The target is UDP-glucose 4-epimerase from Burkholderiaceae.

Target sequence: MNLSGRVNEGNGNWSVTAKTHEAEGGFICQINVTARNLHGDFTHEFKDSHIFIAEQDAVLHGLREGMIWIDLEISRTIRV

Starting minibinder sequence: HNITILDLVELADKGMQEFIEEYKEELKKLEPGEIEGTKTAIVEKNGKKIKLVLELIVRKTTVAVILTAYDENGNIIVQIPFYAPKPQ

This is the structural model for those sequences.
Amino acid sequence: MNLSGRVNEGNGNWSVTAKTHEAEGGFICQINVTARNLHGDFTHEFKDSHIFIAEQDAVLHGLREGMIWIDLEISRTIRV
Amino acid sequence: HNITILDLVELADKGMQEFIEEYKEELKKLEPGEIEGTKTAIVEKNGKKIKLVLELIVRKTTVAVILTAYDENGNIIVQIPFYAPKPQ
Repeated sequence: MNLSGRVNEGNGNWSVTAKTHEAEGGFICQINVTARNLHGDFTHEFKDSHIFIAEQDAVLHGLREGMIWIDLEISRTIRV
Repeated sequence: HNITILDLVELADKGMQEFIEEYKEELKKLEPGEIEGTKTAIVEKNGKKIKLVLELIVRKTTVAVILTAYDENGNIIVQIPFYAPKPQ
């Protein structure tokens, strides 16, 4: 296991997990987003295509990308 | 302008980097459960106070750094754990 990081929203409405994997020339990040909506828990997984030399940069990038994705979803939902 | 959760992650990242660097050598020497470092800071954005608590936890094969952000009422806004393999 390489490096991982997670962001848990305090009320349990969503979380983001980022885990690194070795790739040619560096590290890539796998991102998992879990969120709660009217239909229950929703999970979205994706892999970022950027390759980072520093493993920590890959994790931080993954957390930021997942947070951006969730922030856009929350902004659209909360506006109602 | 209100504090966004992305703003909190960015603040946590900066605080975490400073904390890990400060305890860098100590982290290499610790046994599981031996030491938990704790740092507390209060940040203010747009008139709201946010309490940040950064914890260092040594586990069997990993090191955990956990940042928790609290609102003024003590409710958790967000919790951000990082896990890495222990240095060899």

All structures and binding effects described here are computed predictions, and none has been measured.

Introduced into the starting design, which is the initial parent sequence, Met16Ile produces a predicted loss in binding. Met16, in helix 1 of the binder, only grazes target Gln56, and the candidate cannot be placed reliably on the target. So marginal a contact does not explain the loss, although the β-branched isoleucine may suit the helix less well than methionine.

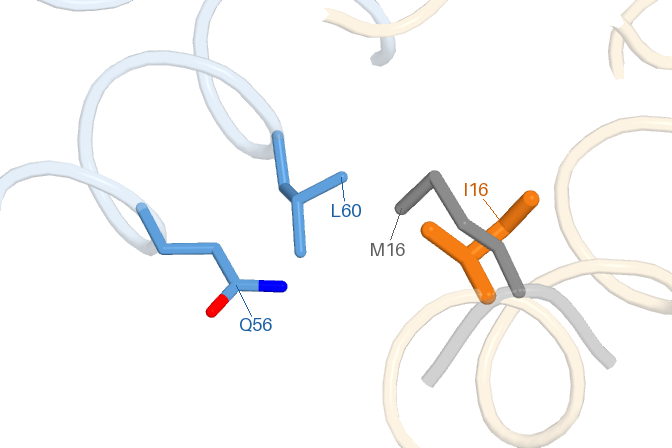
Met16Ile overlaid on the parent pose, with the old side chain in gray, the new one in orange and target Gln56 and Leu60 in blue. Each close-up shows one of several predicted models, with close polar atoms joined by dashes; only those that persist from model to model count as bonds in the text.

Predicted binding to the target under Ile77Leu is impaired. Ile77, in strand 4 of the binder, forms a backbone hydrogen bond with target Gly10, whereas the candidate has no dependable bound model. Leucine offers the same backbone groups, so the cost may be indirect, perhaps a change in how the strand sits in this parent sequence.

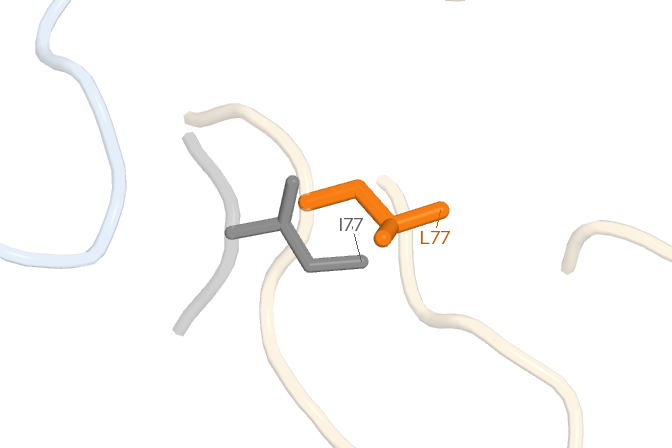
The Ile77Leu site, with no target residue near enough to be drawn.

The double replacement Val78Leu/Phe82Val is predicted to be affinity-reducing. Both positions lie in binder strand 4, where Val78 lightly contacts target Val7 through Gly10 and Phe82 rests against target Gly5, Val59, Leu60 and Leu63. The candidate's position on the target is uncertain. Valine may be too short to reach the hydrophobic patch under the phenyl ring, but the two replacements are not separated here.

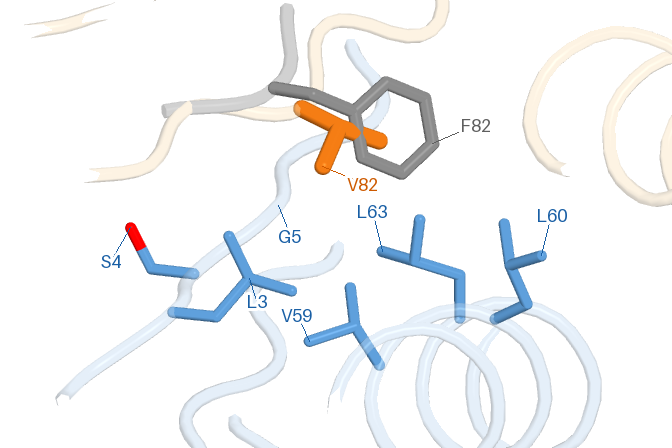
Phe82Val with target Leu3, Ser4, Gly5, Val59, Leu60 and Leu63.

Phe82Ile, compared with the parent sequence, is predicted to reduce affinity for the target. The original ring spans target Gly5 and the helical residues Val59, Leu60 and Leu63, and with isoleucine no well-defined complex emerges. Hydrophobicity alone therefore appears insufficient in this background, where a smaller, β-branched side chain may fit the patch poorly.

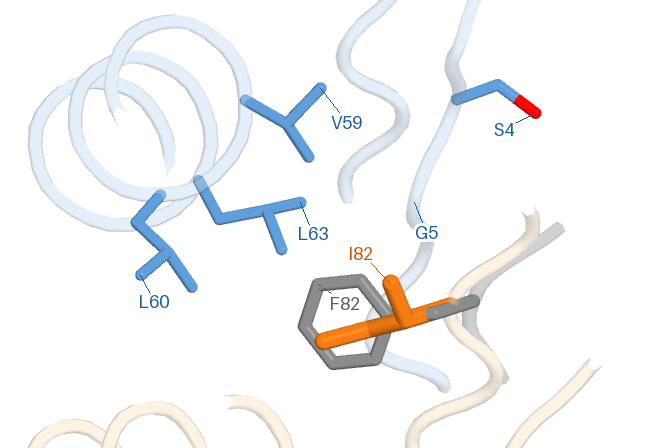
Phe82Ile with target Ser4, Gly5, Val59, Leu60 and Leu63.

For Ile80Phe, the computed effect is unfavorable for binding. Ile80, in binder strand 4, lies against target Val7, and the contacts of the new phenylalanine cannot be assigned with confidence. One plausible reading is that the space beside Val7 suits a compact aliphatic group better than a rigid aromatic ring.

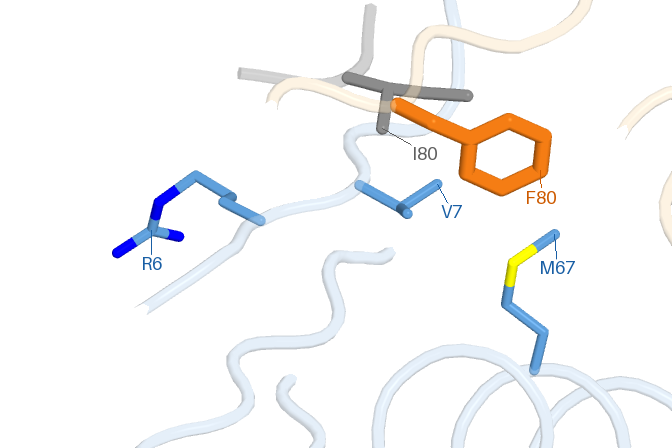
Ile80Phe with target Arg6, Val7 and Met67.

The Ile80Tyr candidate underperforms the parent sequence in modelled binding. The binder again gives up the isoleucine that meets target Val7, and again its bound arrangement is unresolved. Since phenylalanine and tyrosine both fare poorly, their shared ring is a likelier cause than the tyrosine hydroxyl.

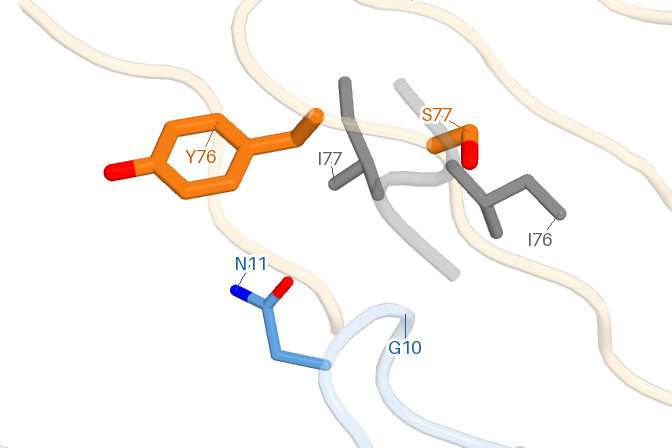
Ile80Tyr with target Arg6, Val7, Asn8 and Trp14.

Introduced into the parent sequence, Ile76Tyr/Ile77Ser produces a loss in predicted binding. Binder Ile76, in the loop before strand 4, sits against target Gly10, while Ile77 hydrogen-bonds to the same glycine through the backbone. No reliable complex is obtained for the candidate. Two more polar side chains may unsettle the entry to the strand, though neither can be singled out.

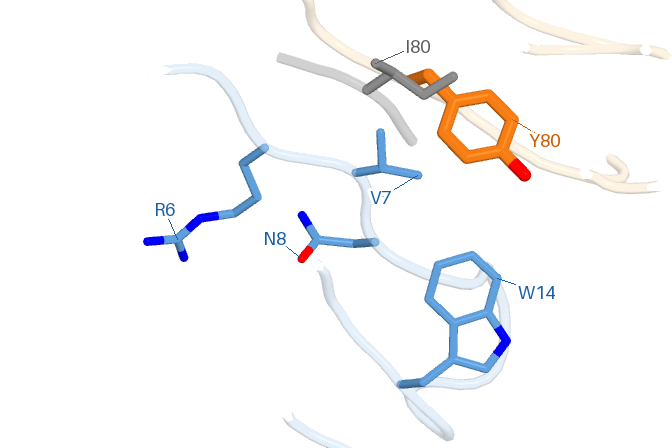
Ile76Tyr/Ile77Ser overlaid on the parent pose, with target Gly10 and Asn11.

Val78Trp/Pro85Asn is classed by the predictions as affinity-reducing. In binder strand 4, Val78 skims target Val7 through Gly10 and Pro85 leans on target Asn2. The candidate's contacts are undetermined. The large indole could crowd the paired strands, or removing proline could loosen the far end of strand 4, and this pair does not distinguish the two.

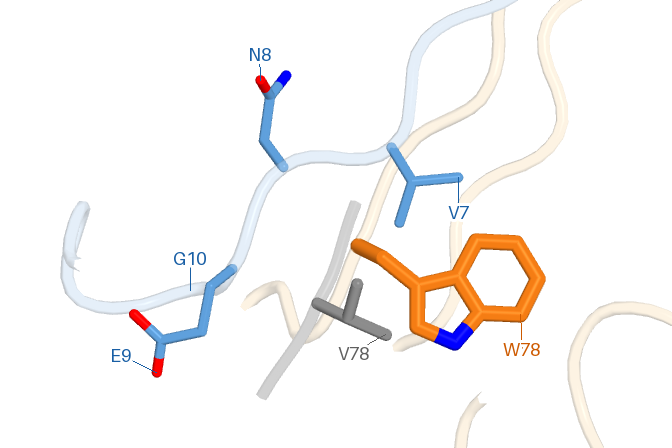
Val78Trp with target Val7, Asn8, Glu9 and Gly10.

Ile76Phe/Val78Asn, compared with the parent sequence, is predicted to reduce affinity. It alters both the binder's loop contact with target Gly10 and the valine lying loosely along target Val7 through Gly10, and it yields no trustworthy placement. Asparagine favors a strand less than valine does, which may contribute, but the added ring at position 76 could equally be responsible.

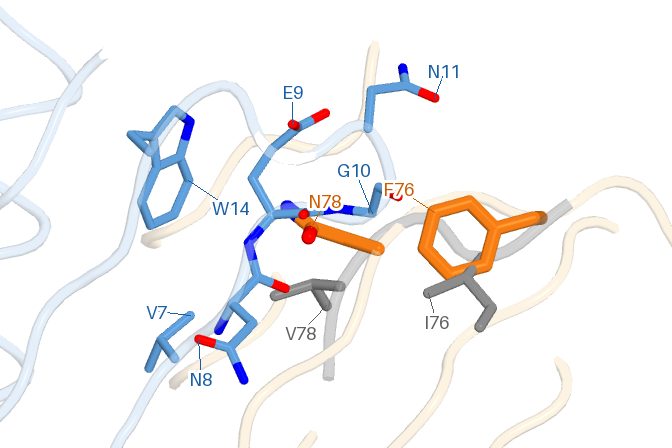
Ile76Phe/Val78Asn overlaid on the parent pose, with target Val7, Asn8, Glu9, Gly10, Asn11 and Trp14.

The expected effect of Ile5Leu/Leu6Pro is unfavorable for binding. In binder helix 1, Ile5 packs against target Trp14 and Met67, and Leu6 just reaches target Met67 and Ile68. How the candidate would sit is unclear. Proline lacks an amide hydrogen and restricts the backbone, so it may distort this part of the helix, although a cost from Ile5Leu cannot be excluded.

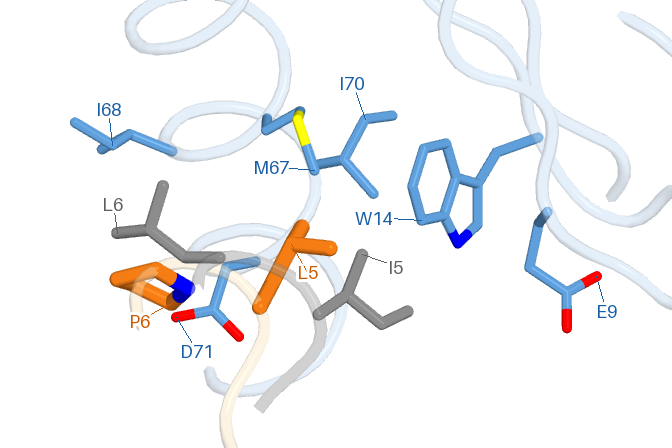
Ile5Leu/Leu6Pro with target Glu9, Trp14, Met67, Ile68, Ile70 and Asp71.

The Pro85Val candidate's predicted binding falls below that of the parent sequence. Binder Pro85 contacts target Asn2 at the end of strand 4, and the valine version gives no secure model of the complex. The two residues are similar in size, which suggests that the shape or rigidity of the proline ring matters here.

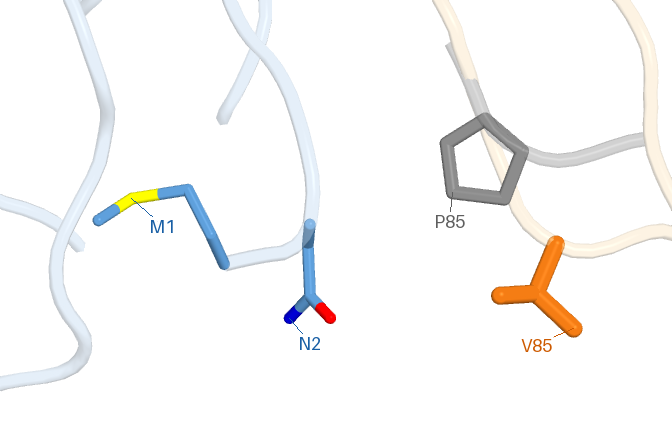
Pro85Val with target Met1 and Asn2.

Introduced into the still unchanged parent sequence, Leu6Met produces a predicted gain in binding. Where binder Leu6 only brushes target Met67 and Ile68, Met6 settles against target Leu60, Arg64 and Met67. Its flexible, unbranched chain probably follows the surface of the target helix more closely. Binder Glu10 also gains a salt bridge with target Arg64, while binder Phe82 loses its contact with target Leu60. Leu6Met is carried forward.

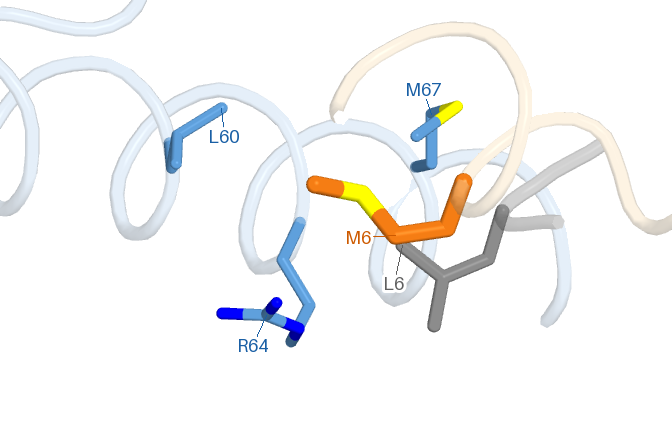
Leu6Met, with the previous binder overlaid on the new pose, beside target Leu60, Arg64 and Met67.

Modelled binding under Met6Glu is severely impaired. Binder Met6 lies against target Leu60, Arg64 and Met67, whereas the glutamate candidate finds no convincing position. Despite the nearby arginine, this surface appears to need nonpolar packing, and burying a carboxylate between leucine and methionine would be costly. The parent sequence keeps Met6.

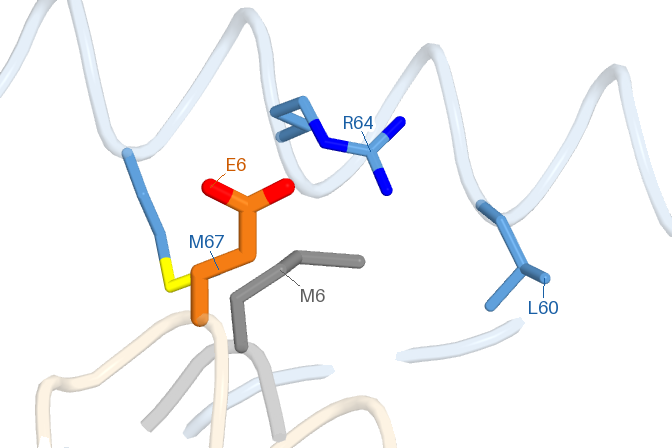
Met6Glu overlaid on the parent pose, with target Leu60, Arg64 and Met67.

Asp13Phe is predicted to be affinity-enhancing. Asp13, in binder helix 1, forms a salt bridge with target Arg64 in the starting design, but in the current parent sequence it only packs against target Leu60, and binder Glu10 pairs with the arginine. Phe13 keeps the Leu60 contact and extends to target Leu3 and Gln56. The gain plausibly comes from exchanging a dispensable charge for a ring that covers more nonpolar surface. The replacement is retained.

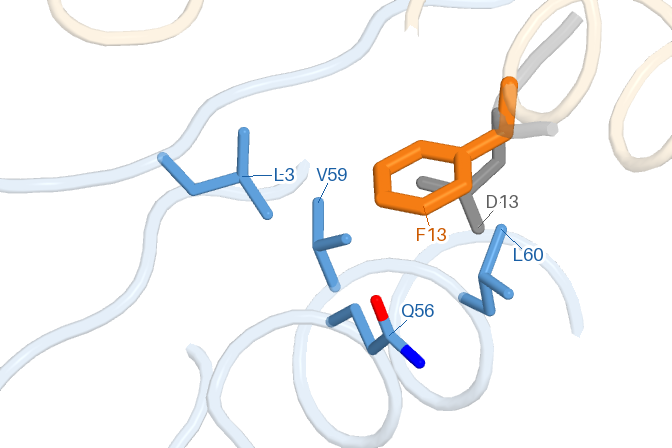
Asp13Phe with target Leu3, Gln56, Val59 and Leu60.

Pro81Glu/Tyr83Glu, compared with the parent sequence, is predicted to enhance affinity. These positions in binder strand 4 keep their backbone hydrogen bonds to target Arg6 and Ser4, respectively, and the proline's packing against Arg6 disappears. No new contact accounts for the gain. Removing a mid-strand proline may regularize the pairing, and negative charge may complement Arg6, but neither replacement is tested alone. Both enter the parent sequence.

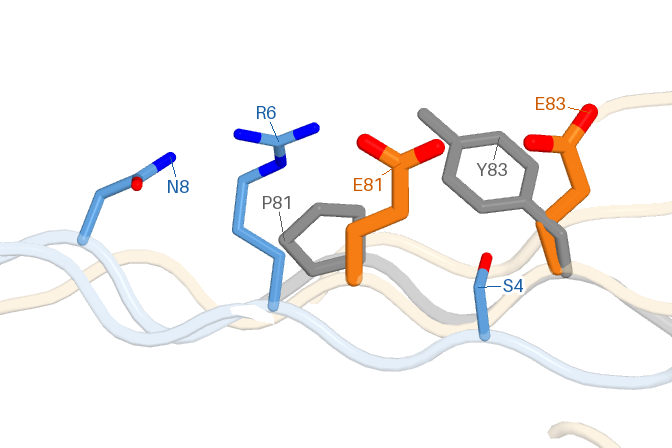
Pro81Glu/Tyr83Glu with target Ser4, Arg6 and Asn8.

For Glu36Pro, the computed effect is favorable for binding. Position 36 lies in a binder loop, and neither residue makes a persistent contact with the target, so the interface does not explain the result. Proline may stiffen the loop and thereby support the fold. Glu36Pro is carried forward.

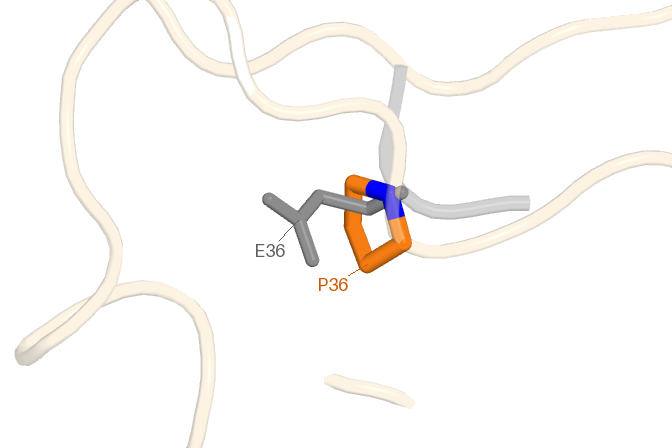
The Glu36Pro site, with no target residue near enough to be drawn.

The Ile5Thr candidate's predicted binding parallels that of the parent sequence. In binder helix 1, the smaller threonine still meets target Met67 but no longer reaches target Trp14. Elsewhere, binder Glu81 gains a salt bridge with target Arg6, which may offset the lost packing. The parent sequence keeps Ile5.

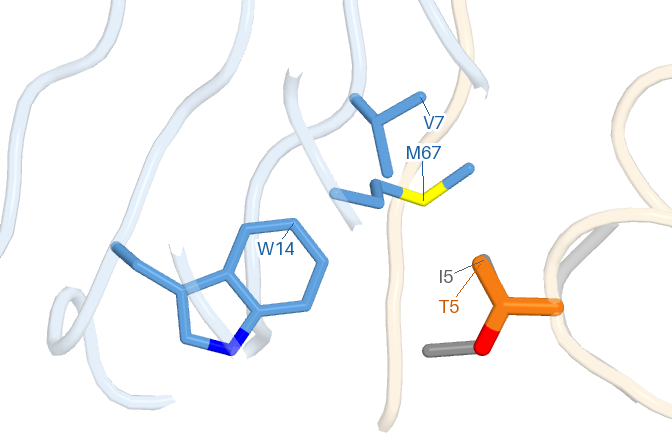
Ile5Thr with target Val7, Trp14 and Met67.

Introduced into the parent sequence, Ile77Gln produces essentially no net change in predicted binding. The backbone hydrogen bond to target Gly10 persists, although binder Met6 loses its packing with target Leu60 and binder Ile76 its packing with Gly10. Tolerance fits a contact made through the main chain, and the contrast with Ile77Leu may reflect either the side chain or a more forgiving parent sequence. Ile77Gln is not adopted.

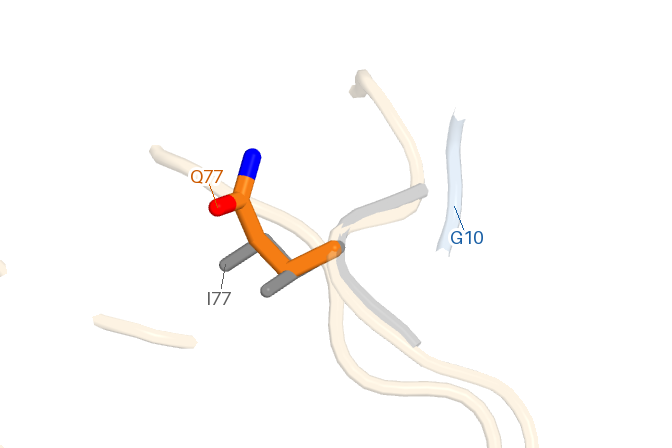
Ile77Gln with target Gly10.

Computed binding under Gln79Ser/Phe82Leu is approximately preserved. In binder strand 4, Ser79 keeps the backbone hydrogen bond to target Asn8 and adds a further hydrogen bond to it. Leu82 gives up the phenylalanine's hydrophobic patch and only grazes target Ser4 and Gly5. Meanwhile, binder Ile5, Met6 and Val9 gain contacts with target Val7, Leu63 and Leu60, respectively, and binder Glu10 loses its salt bridge with target Arg64. Helix 1 and Ser79 may together compensate for the missing ring, so Phe82Leu alone cannot be assumed neutral. Neither replacement is kept.

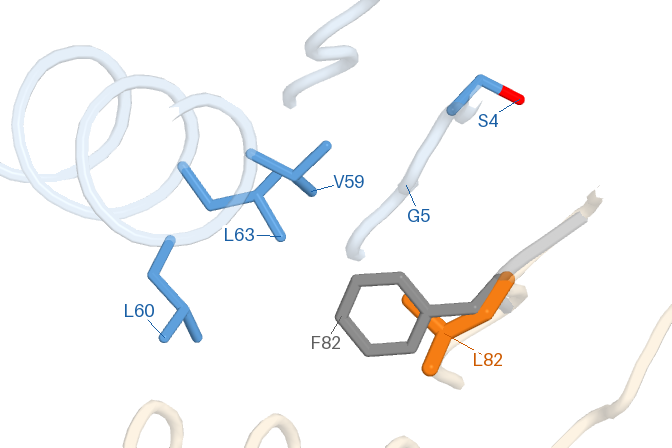
Phe82Leu with target Ser4, Gly5, Val59, Leu60 and Leu63.

The best design overall carries Leu6Met/Asp13Phe/Glu36Pro/Pro81Glu/Tyr83Glu. It is predicted to bind far better than the starting design, and its interface is modelled with confidence.

Final sequence: HNITIMDLVELAFKGMQEFIEEYKEELKKLEPGEIPGTKTAIVEKNGKKIKLVLELIVRKTTVAVILTAYDENGNIIVQIEFEAPKPQ

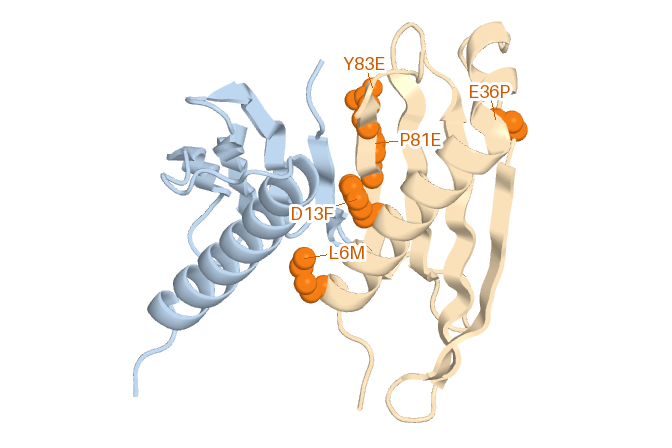
The whole final complex, with the target in pale blue, the binder in pale orange and the side chains that differ from the start as orange spheres.

The predictions favor a binder that pairs a strand with the target's N-terminal strand and covers the neighboring helix with nonpolar side chains. In the final model, binder Ile77, Gln79, Glu81 and Glu83 form backbone hydrogen bonds with target Gly10, Asn8, Arg6 and Ser4, respectively. These positions can accept polar residues, and the glutamates are favored as a pair. Between them, the preferred side chains are a compact Ile80 against target Val7 and an aromatic Phe82 against target Gly5, Val59, Leu60 and Leu63. Binder Ile76 and Pro85 flank the pairing, at target Gly10 and Met1.

On binder helix 1, the predictions favor a flexible, nonpolar Met6 against target Leu60 and Arg64, and an aromatic Phe13 against target Leu3 and Gln56. Binder Ile5 covers target Trp14 and Met67, although threonine is tolerated. Polar support comes from binder Glu10, which forms a salt bridge with target Arg64, and binder Gln17, which hydrogen-bonds to target Gln56. Away from the interface, proline is preferred at binder position 36.

The predictions weigh most heavily against glutamate at binder position 6. In the starting background, they also disfavor aromatic rings at 80, isoleucine at 16 or 82, leucine at 77 and valine at 85.